# Fitting a helical minibinder to a DUF2384 domain

A surface that mixes leucines with charged and polar groups poses a chemical problem: a binder must cover the nonpolar side chains while leaving the polar ones a partner or access to water. Such a site, on a DUF2384 domain-containing protein from Roseomonas, was the target for a 91-residue minibinder.

Target sequence: MTRAVPDARSLDDLGPLADRLLAELPALFLRQHPTVLIGSLDGGACWRDEGDIDAVEHEGVEYVPAFQLRDGRPHPTIRAVLAAFPPELTAWDRAYWFVSSEPGLGGRRPCEALDDVEALVASARQAGAEIIAKRHQTKRNLDLHAQAGRLNRASLQ

Starting binder: MAKKLKLTPKEKKLLVKALSKIENAYNIGRPSDETIVELFLEIIKQFLNLKGKEPDPEIIELFQKAAKNGKGGMSKTFKKIMKKIMESEEE

Folding the sequences together gives this model.
């Protein structure tokens, strides 16, 4: 992180620092990756609604990552890749995937491999399934922990 | 032979808790590989600064290697760092 970050004054500040760093992730994404405002695109809201582009929302503003556009219009590959994601994923989930190195793409980022639509579609399906599985496992573990807590309180009575 | 950082049990818990928040965000698909490395390193740098130390080059190398290897490498790196912290010598 090359930008200024407030120094922790004690070790107790590390948790809150992590929370603050995570809360800044959307702003960091918008600084690191070119975007355009959706309102600057003639018909941009229609493209988003029809699945031709994806927009992320931050502080009430919708941004379209610029890699989705070719000459101001949606790159054809974007629609195919967006359709491959499970519907449970959010626009932010998909945006982070596009800019992250993918092992199934030989370490390339999906946004850098738009010419390989078949590989991207396969990778999006796989990555989406893995994210959902991890979220489901996390929820199950939390539910089991909560159930164990209720059973322990009941046994004490 | 490098000297190990000595940590109290409270220090271990605070550091692991902070790093675990970032690992959890990575596991649910939030930050990019480059971003998660920066967040991990920032927490570690802040912690070491409070202890009057600089980051161990071995830790920096682990993160640089993980960023080149993608998501599989990042998961292994998270586990290695957490394990090293929990195995560190207690004060």
């Amino acid at each position: 992180m090359t930008r200024a970050v407030p120094d922790a004054r004690s070790l107790d500040d590390l948790g809150p620092l992590a929370d603050r760093l995570l809360a800044e992730l959307p702003a960091l994404f918008l600084r690191q990756h070119p975007t355009v405002l959706i309102g600057s695109l003639d018909g941009g809201a229609c493209w988003r609604d029809e699945g031709d582009i994806d927009a992320v929302e931050h502080e009430g503003v919708e941004y379209v990552p610029a890699f989705q556009l070719r000459d101001g219009r949606p790159h054809p590959t974007i629609r195919a890749v967006l359709a491959a994601f499970p519907p449970e994923l959010t626009a932010w989930d998909r945006a982070y995937w596009f800019v992250s190195s993918e092992p199934g793409l030989g370490g390339r980022r999906p946004c850098e491999a738009l010419d390989d639509v078949e590989a991207l579609v396969a990778s999006a399906r796989q990555a989406g399934a893995e994210i959902i599985a991890k979220r489901h496992q996390t929820k199950r573990n939390l539910d089991l922990h909560a159930q164990a807590g209720r059973l322990n309180r009941a046994s004490l009575q | 032979m490098a000297k190990k950082l000595k940590l109290t049990p409270k220090e271990k818990k605070l550091l692991v808790k902070a790093l675990s928040k970032i690992e959890n965000a990575y596991n649910i698909g939030r930050p990019s590989d480059e971003t998660i490395v920066e967040l991990f390193l920032e927490i570690i740098k802040q912690f070491l600064n409070l202890k009057g130390k600089e980051p161990d080059p071995e830790i920096i190398e682990l993160f640089q290697k993980a960023a080149k290897n993608g998501k599989g490498g990042m998961s292994k790196t998270f586990k290695k760092i957490m394990k090293k912290i929990m195995e560190s010598e207690e004060e």

All structures and outcomes were computed, with each mutation's effect inferred from a predicted interface rather than measured. Each step mutated the incumbent, the best binder so far, and mutated positions always belong to the binder.

## Step 1: Ile22Tyr, Leu39Met, Glu42Phe

Ile22, in helix 1, touched target Ala18 and Leu22. In helix 2, Leu39 met target Met1, Leu21 and Leu25, and Glu42 met target Val5 and Leu21. The predicted outcome for engagement was a loss. Tyr22 hydrogen-bonded to the target's Ala18 backbone and the other replacements still packed, but binder Lys21 and Ala25 lost contacts. Added bulk may have shifted helix 1.

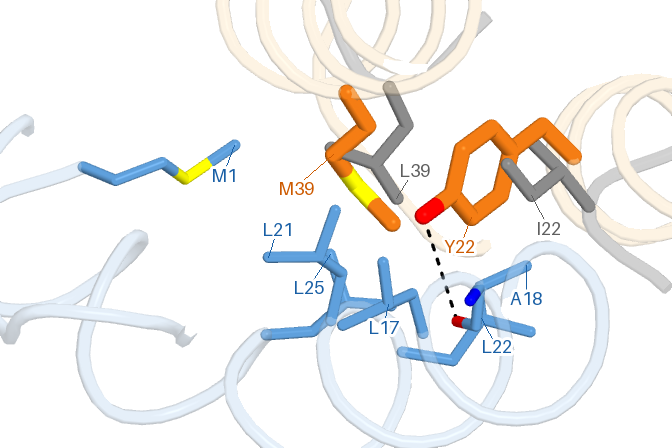
Leu39Met and Ile22Tyr beside target Ala18, Leu21, Leu22 and Leu25, with old side chains gray, new ones orange and target residues blue. The close-ups each come from a single predicted structure, whose polar contacts are dashed; the text counts only contacts that most of the models share.

## Step 2: Phe47Ala

Phe47, in helix 2, rested on target Leu11 and Leu14. Once alanine was in the sequence, predicted affinity was about the same. Ala47 hardly reached either leucine, but binder Leu15 now packed against target Leu14, perhaps compensating.

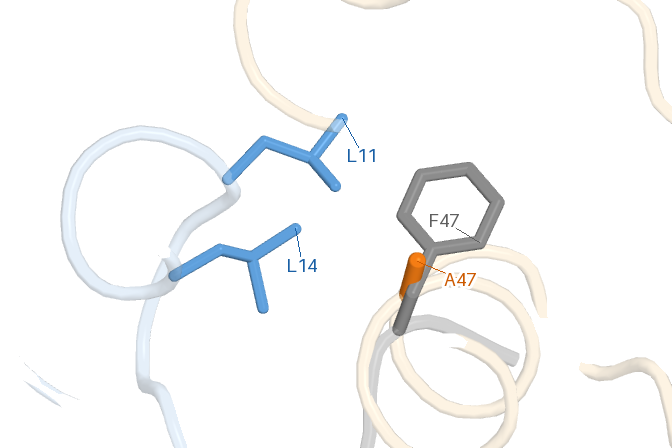
Phe47Ala beside target Leu11 and Leu14.

## Step 3: Glu38Asn

Glu38, in helix 2, only grazed target Met1, Leu28 and Gln32. For this variant, expected binding was on par with the incumbent's. Asn38 settled against target Met1, apparently too peripheral a contact to matter.

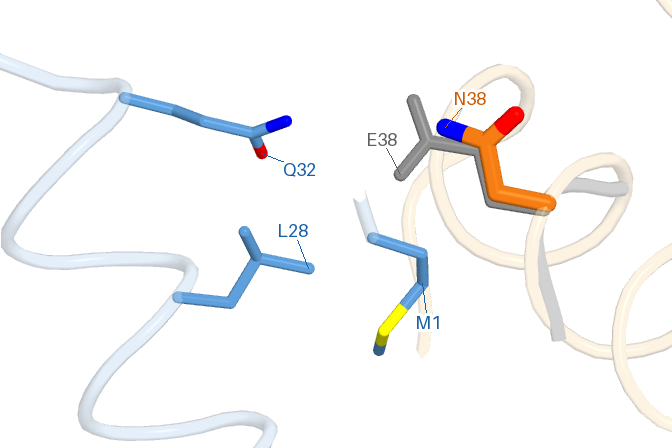
Glu38Asn near target Met1, Leu28 and Gln32.

## Step 4: Glu42His, Gln46Leu, Phe47Met

Glu42 lay on target Val5 and Leu21, and Phe47 on target Leu11 and Leu14. Between them, Gln46 hydrogen-bonded to the backbone of target Pro6 and Ala8. Modelling suggested poorer binding. His42 and Met47 kept their partners, but Leu46 made little contact. Leucine's side chain cannot form hydrogen bonds, making it the likeliest cause, though it was not tested alone.

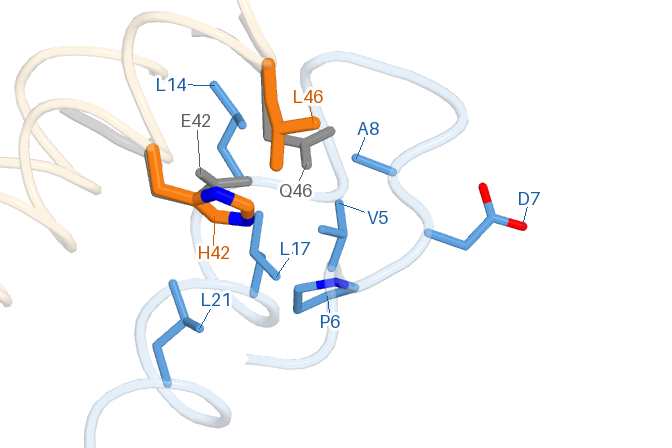
Gln46Leu and Glu42His near target Val5, Pro6, Ala8 and Leu21.

## Step 5: Ile28Glu

Ile28, at the end of helix 1, packed on target Arg135 and bonded to it through its own backbone. Built from the incumbent, the variant was predicted to be the stronger binder. Glu28 preserved both interactions and added a hydrogen bond to target Thr138. A carboxylate probably suited this polar, basic patch better than a hydrocarbon. The mutation was carried forward.

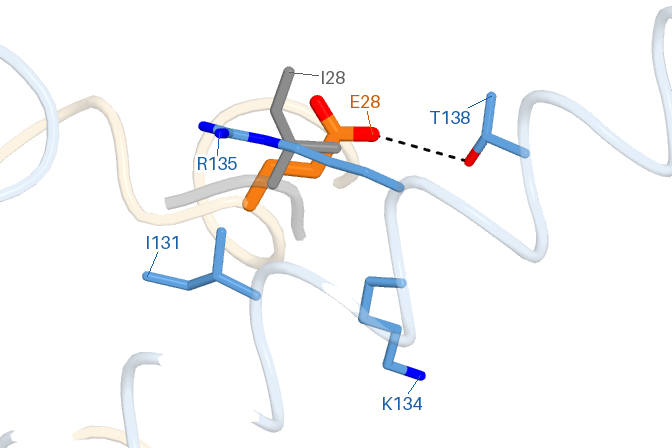
Ile28Glu beside target Lys134, Arg135 and Thr138.

## Step 6: Ile43Gly

Ile43, in helix 2, sat against target Leu17, Ala18 and Leu21. Against the incumbent, glycine likely lost on predicted binding. It scarcely reached the leucines, and binder Leu14 and Ala18 also lost their packing. Removing the side chain probably left a hollow and loosened the helix.

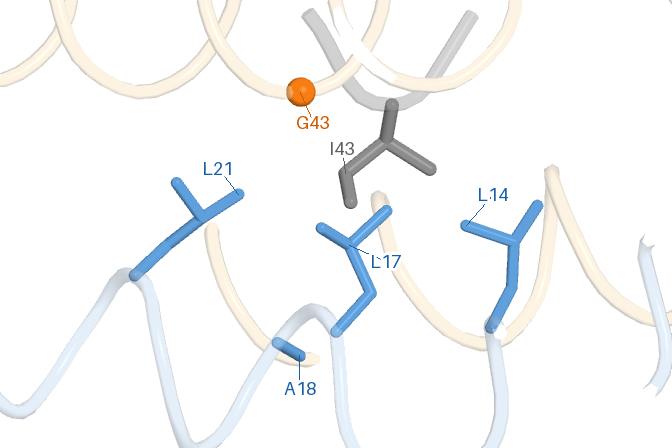
Ile43Gly facing target Leu17, Ala18 and Leu21.

## Step 7: Leu50Ala

Leu50, late in helix 2, covered target Ala8, Arg9, Ser10 and Leu11. The computed outcome for engagement was a loss. Ala50 only brushed target Ala8 and Leu11, so a methyl group seemed too short to cover this stretch.

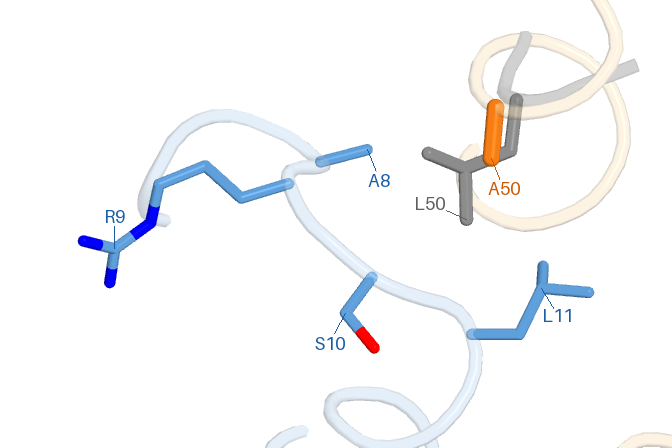
Leu50Ala beside target Ala8, Arg9, Ser10 and Leu11.

## Step 8: Leu15Phe, Ile22Tyr, Lys71Glu

In helix 1, Leu15 grazed target Leu14, and Ile22 packed on target Ala18 and Leu22. Lys71, in helix 4, skirted target Ser101 to Pro103. With these mutations in place, predicted affinity was much lower. No reliable binding arrangement emerged, so contacts could not explain the result, although Ile22Tyr had also featured in step 1's loss.

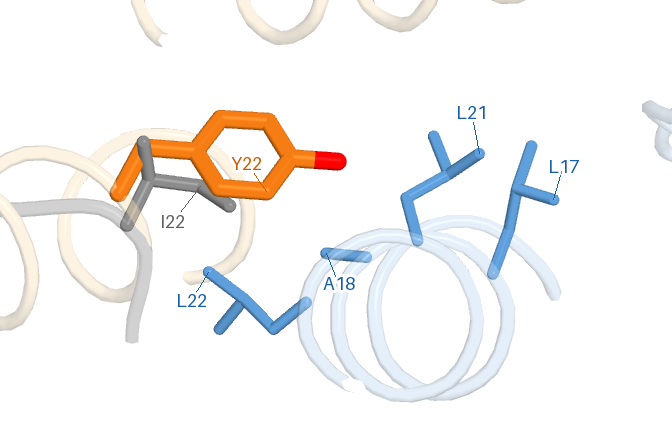
Ile22Tyr near target Ala18, Leu21 and Leu22.

## Step 9: Glu28Gln, Ile43Ala, Gln46Asn

Glu28 engaged target Arg135 and Thr138, Ile43 packed on target Leu17, Ala18 and Leu21, and Gln46 bonded to the target's Ala8 backbone. Expected binding was far weaker than the incumbent's. The complex could not be modelled with confidence. Removing a charge and shortening two side chains may have weakened several anchors together.

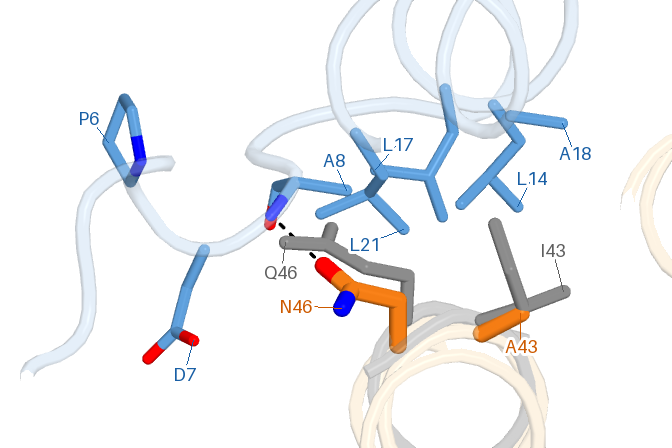
Gln46Asn and Ile43Ala near target Ala8, Leu17, Ala18 and Leu21.

## Step 10: Ala18Tyr, Glu34Lys, Glu38Arg

Binder Ala18 touched target Leu14, Glu34 formed a salt bridge with target Arg109, and Glu38 grazed target Met1 and Leu28. Modelling suggested much poorer binding. The binder's placement was uncertain. Crowding by tyrosine and repulsion between Lys34 and target Arg109 were plausible causes, but neither was isolated.

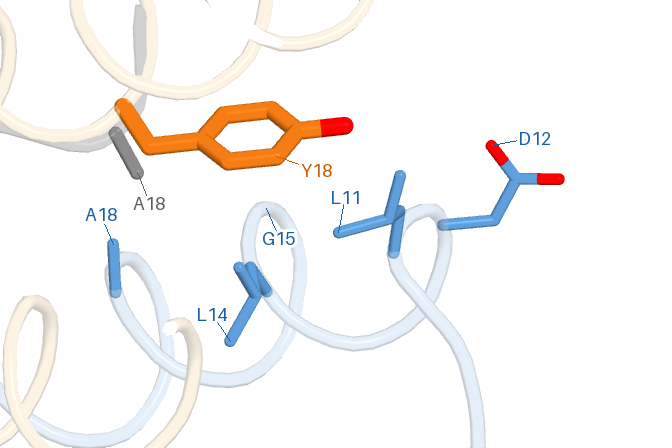
Ala18Tyr near target Leu11, Leu14 and Gly15.

## Step 11: Leu39Ala

Leu39 nestled among target Leu21, Leu22 and Leu25. The alanine variant was predicted to be the weaker binder. Ala39 retained only target Leu21, and more distant interactions disappeared, including Glu28's bond to target Thr138. The leucine probably helped seat the whole binder.

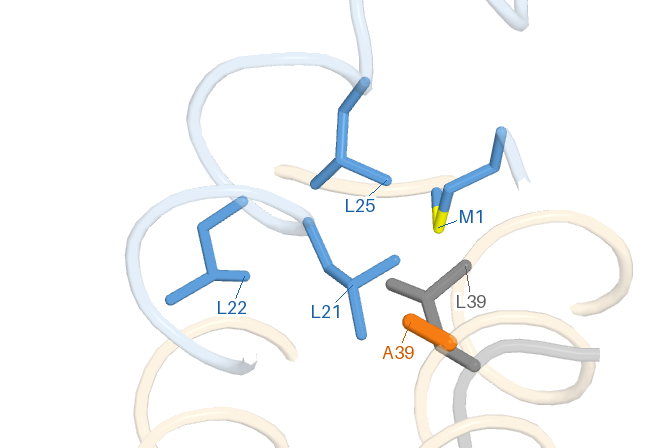
Leu39Ala facing target Leu21, Leu22 and Leu25.

## Step 12: Leu14Ile

Binder Leu14, in helix 1, lay against target Leu11 and Asp12. Against the incumbent, its isomer likely tied on predicted binding. Ile14 packed on target Leu11 and Leu14, suggesting that either branched shape could serve.

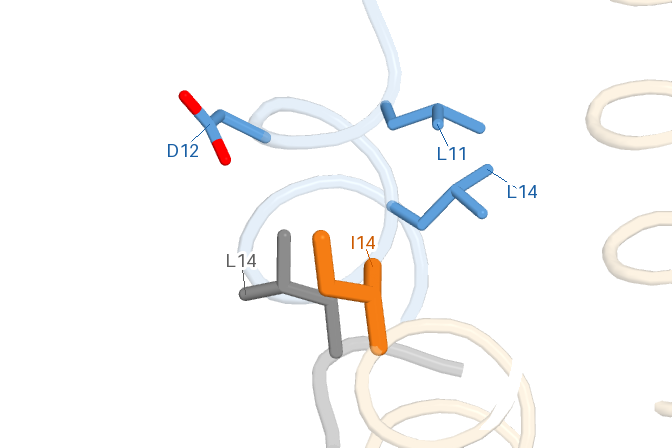
Leu14Ile beside target Leu11, Asp12 and Leu14.

## Step 13: Glu11Tyr, Ala25Tyr, Asp33Asn

In helix 1, Glu11 touched target Leu11 and Ala25 touched target Leu22. Asp33, in helix 2, hydrogen-bonded to target Ser101. The predicted outcome for engagement was a large loss. Both tyrosines packed, with Tyr25 also reaching target Leu25, but binder Ile22 lost target Leu22 and Asn33 lacked the serine bonds. Crowding or the missing bonds could have been responsible.

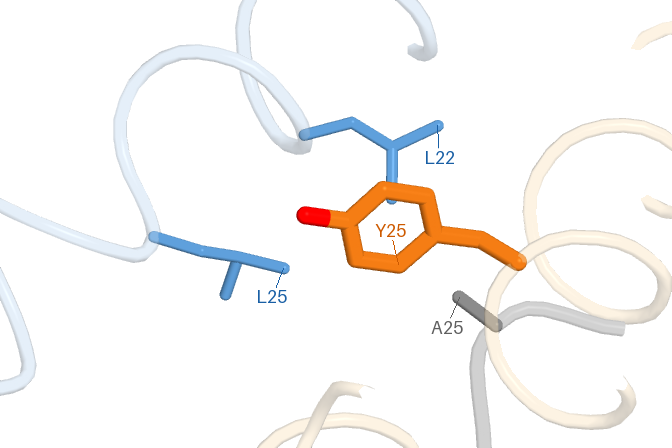
Ala25Tyr beside target Leu22 and Leu25.

## Step 14: Glu28Ser, Glu42Ile, Ala67Pro

Glu28 engaged target Arg135 and Thr138, Glu42 lay on target Val5 and Leu21, and Ala67, in helix 3, grazed target Ser101. Once these mutations were in, computed affinity was lower. Ile42 kept its partners, but Ser28 retained only the backbone bond, and Pro67 made no lasting contact. Serine's short reach or proline's strain on a helix might explain the decline.

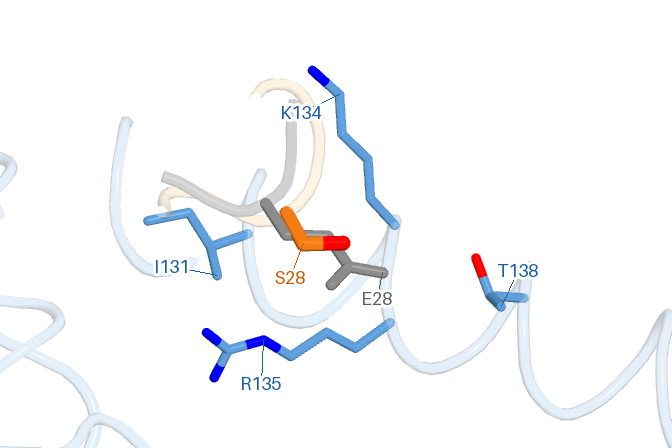
Glu28Ser near target Arg135 and Thr138.

## Step 15: Lys21Phe

Lys21, in helix 1, lay along target Gly15, Ala18 and Asp19 and formed a salt bridge with the aspartate. For this variant, expected binding was far weaker than the incumbent's. Phe21 packed on the same residues but could not pair with the charge, which strongly suggested that the salt bridge mattered.

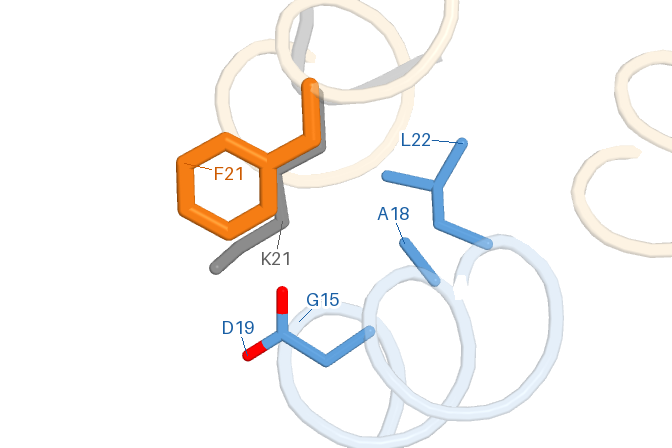
Lys21Phe beside target Gly15, Ala18 and Asp19.

## Step 16: Lys21Tyr, Gln46Tyr, Lys71Glu

Lys21 paired with target Asp19, Gln46 bonded to the target's Ala8 backbone, and Lys71 skirted target Ser101 to Pro103. Modelling suggested much poorer binding. No dependable complex was obtained. Losing the Lys21 charge might have sufficed, as step 15 implied, though the other mutations could have contributed.

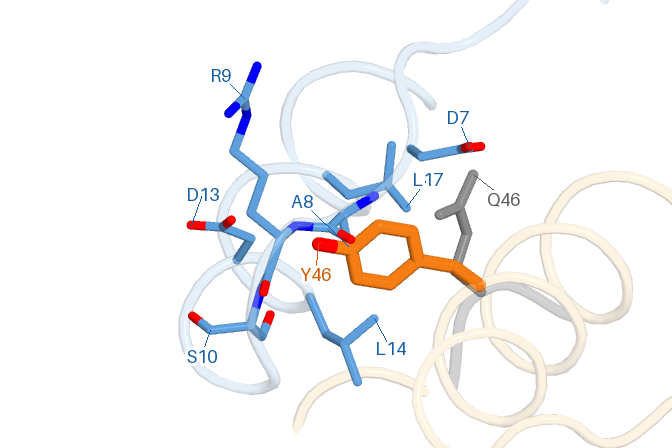
Gln46Tyr near target Asp7, Ala8 and Leu17, with the variant laid onto the earlier design's pose.

## Step 17: Ser32Gln, Phe47Ala, Asn69Lys

Ser32, in the loop before helix 2, brushed target Gln32, Tyr96, Val99 and Ser100. Phe47 rested on target Leu11 and Leu14, and Asn69, in helix 3, grazed target Pro103. This variant was predicted to be the stronger binder. Binder Gln32 packed on target Ser100, Lys69 made no stable contact, and binder Leu15 again met target Leu14 as Ala47 fell short. Since Phe47Ala alone had been neutral, glutamine's longer reach was a plausible but unproven cause. All three mutations were carried forward.

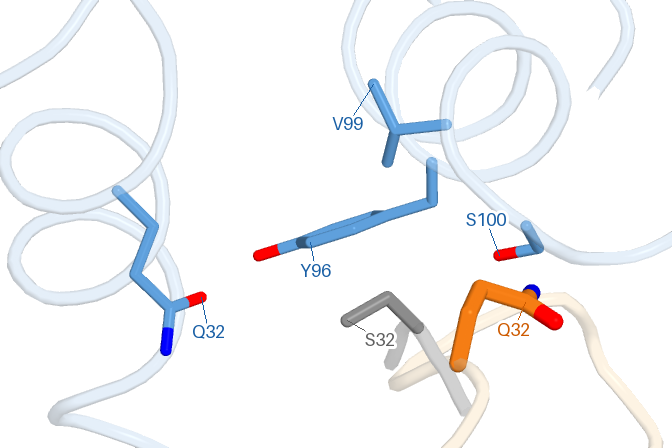
Ser32Gln near target Tyr96, Val99 and Ser100.

## Step 18: Pro31Gly, Glu61Lys, Lys71Arg

Pro31, in the same loop, packed on target Leu25. Glu61, in helix 3, had no persistent partner, while Lys71 now formed a salt bridge with target Glu102. Against the incumbent, the variant likely won on predicted binding, by a wide margin. Gly31 and Arg71 made only glancing contacts, and Lys61 no steady ones. However, binder Gln32 and Asp33 gained hydrogen bonds with target Val99 and Ser100, respectively, and binder Ile36 packed on target Leu25. Glycine may have let the loop settle, though no mutation was isolated. All three were kept.

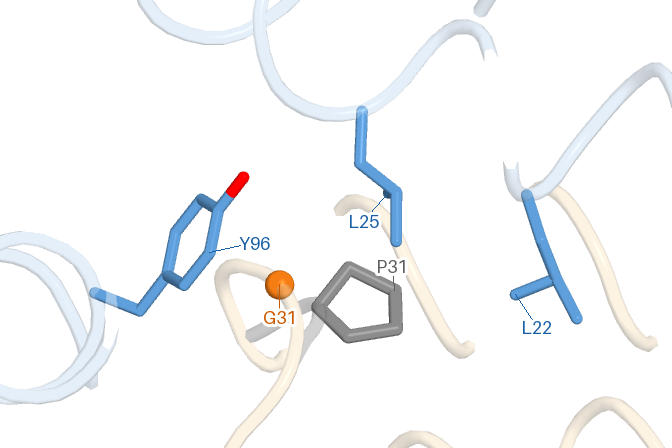
Pro31Gly near target Leu22, Leu25 and Tyr96.

## What this target wants from a binder

The best design combined Ile28Glu, Pro31Gly, Ser32Gln, Phe47Ala, Glu61Lys, Asn69Lys and Lys71Arg. It had a confidently modelled interface and far better predicted binding than the start.

Final binder: MAKKLKLTPKEKKLLVKALSKIENAYNEGRGQDETIVELFLEIIKQALNLKGKEPDPEIIKLFQKAAKKGRGGMSKTFKKIMKKIMESEEE

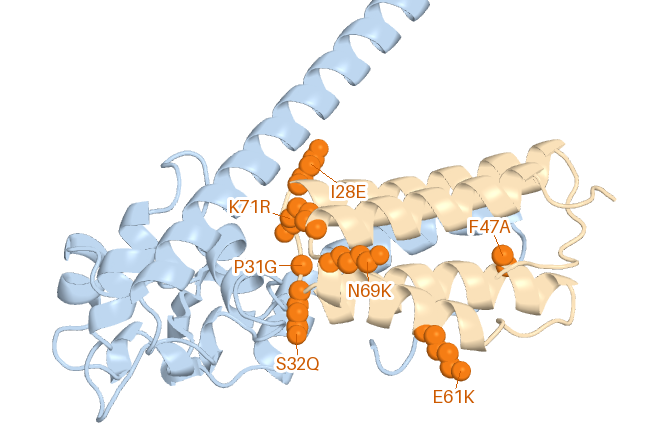
The whole final complex, with the target pale blue, the binder pale orange and side chains differing from the start as orange spheres.

The predictions favored substantial aliphatic side chains at binder positions 39 and 43, against the target's helix from Leu17 to Leu25, and at 50, against target Ala8 to Leu11. Binder positions 14, 38 and 47 tolerated the single substitutions tried.

Around this packing, they favored matched polar groups, most clearly lysine at binder position 21 for target Asp19 and glutamate at 28 for target Arg135 and Thr138. Evidence from combined mutations also supported binder Gln46 for the target's Pro6 and Ala8 backbone, Glu34 for target Arg109, and a Gly31–Gln32–Asp33 segment beside target Val99 to Ser101.

The predictions argued against trimming Leu39, Ile43 or Leu50 and against trading the Lys21 charge for a ring. Aromatic side chains on the binding face of helix 1 also looked best avoided, although most were tried only alongside other mutations.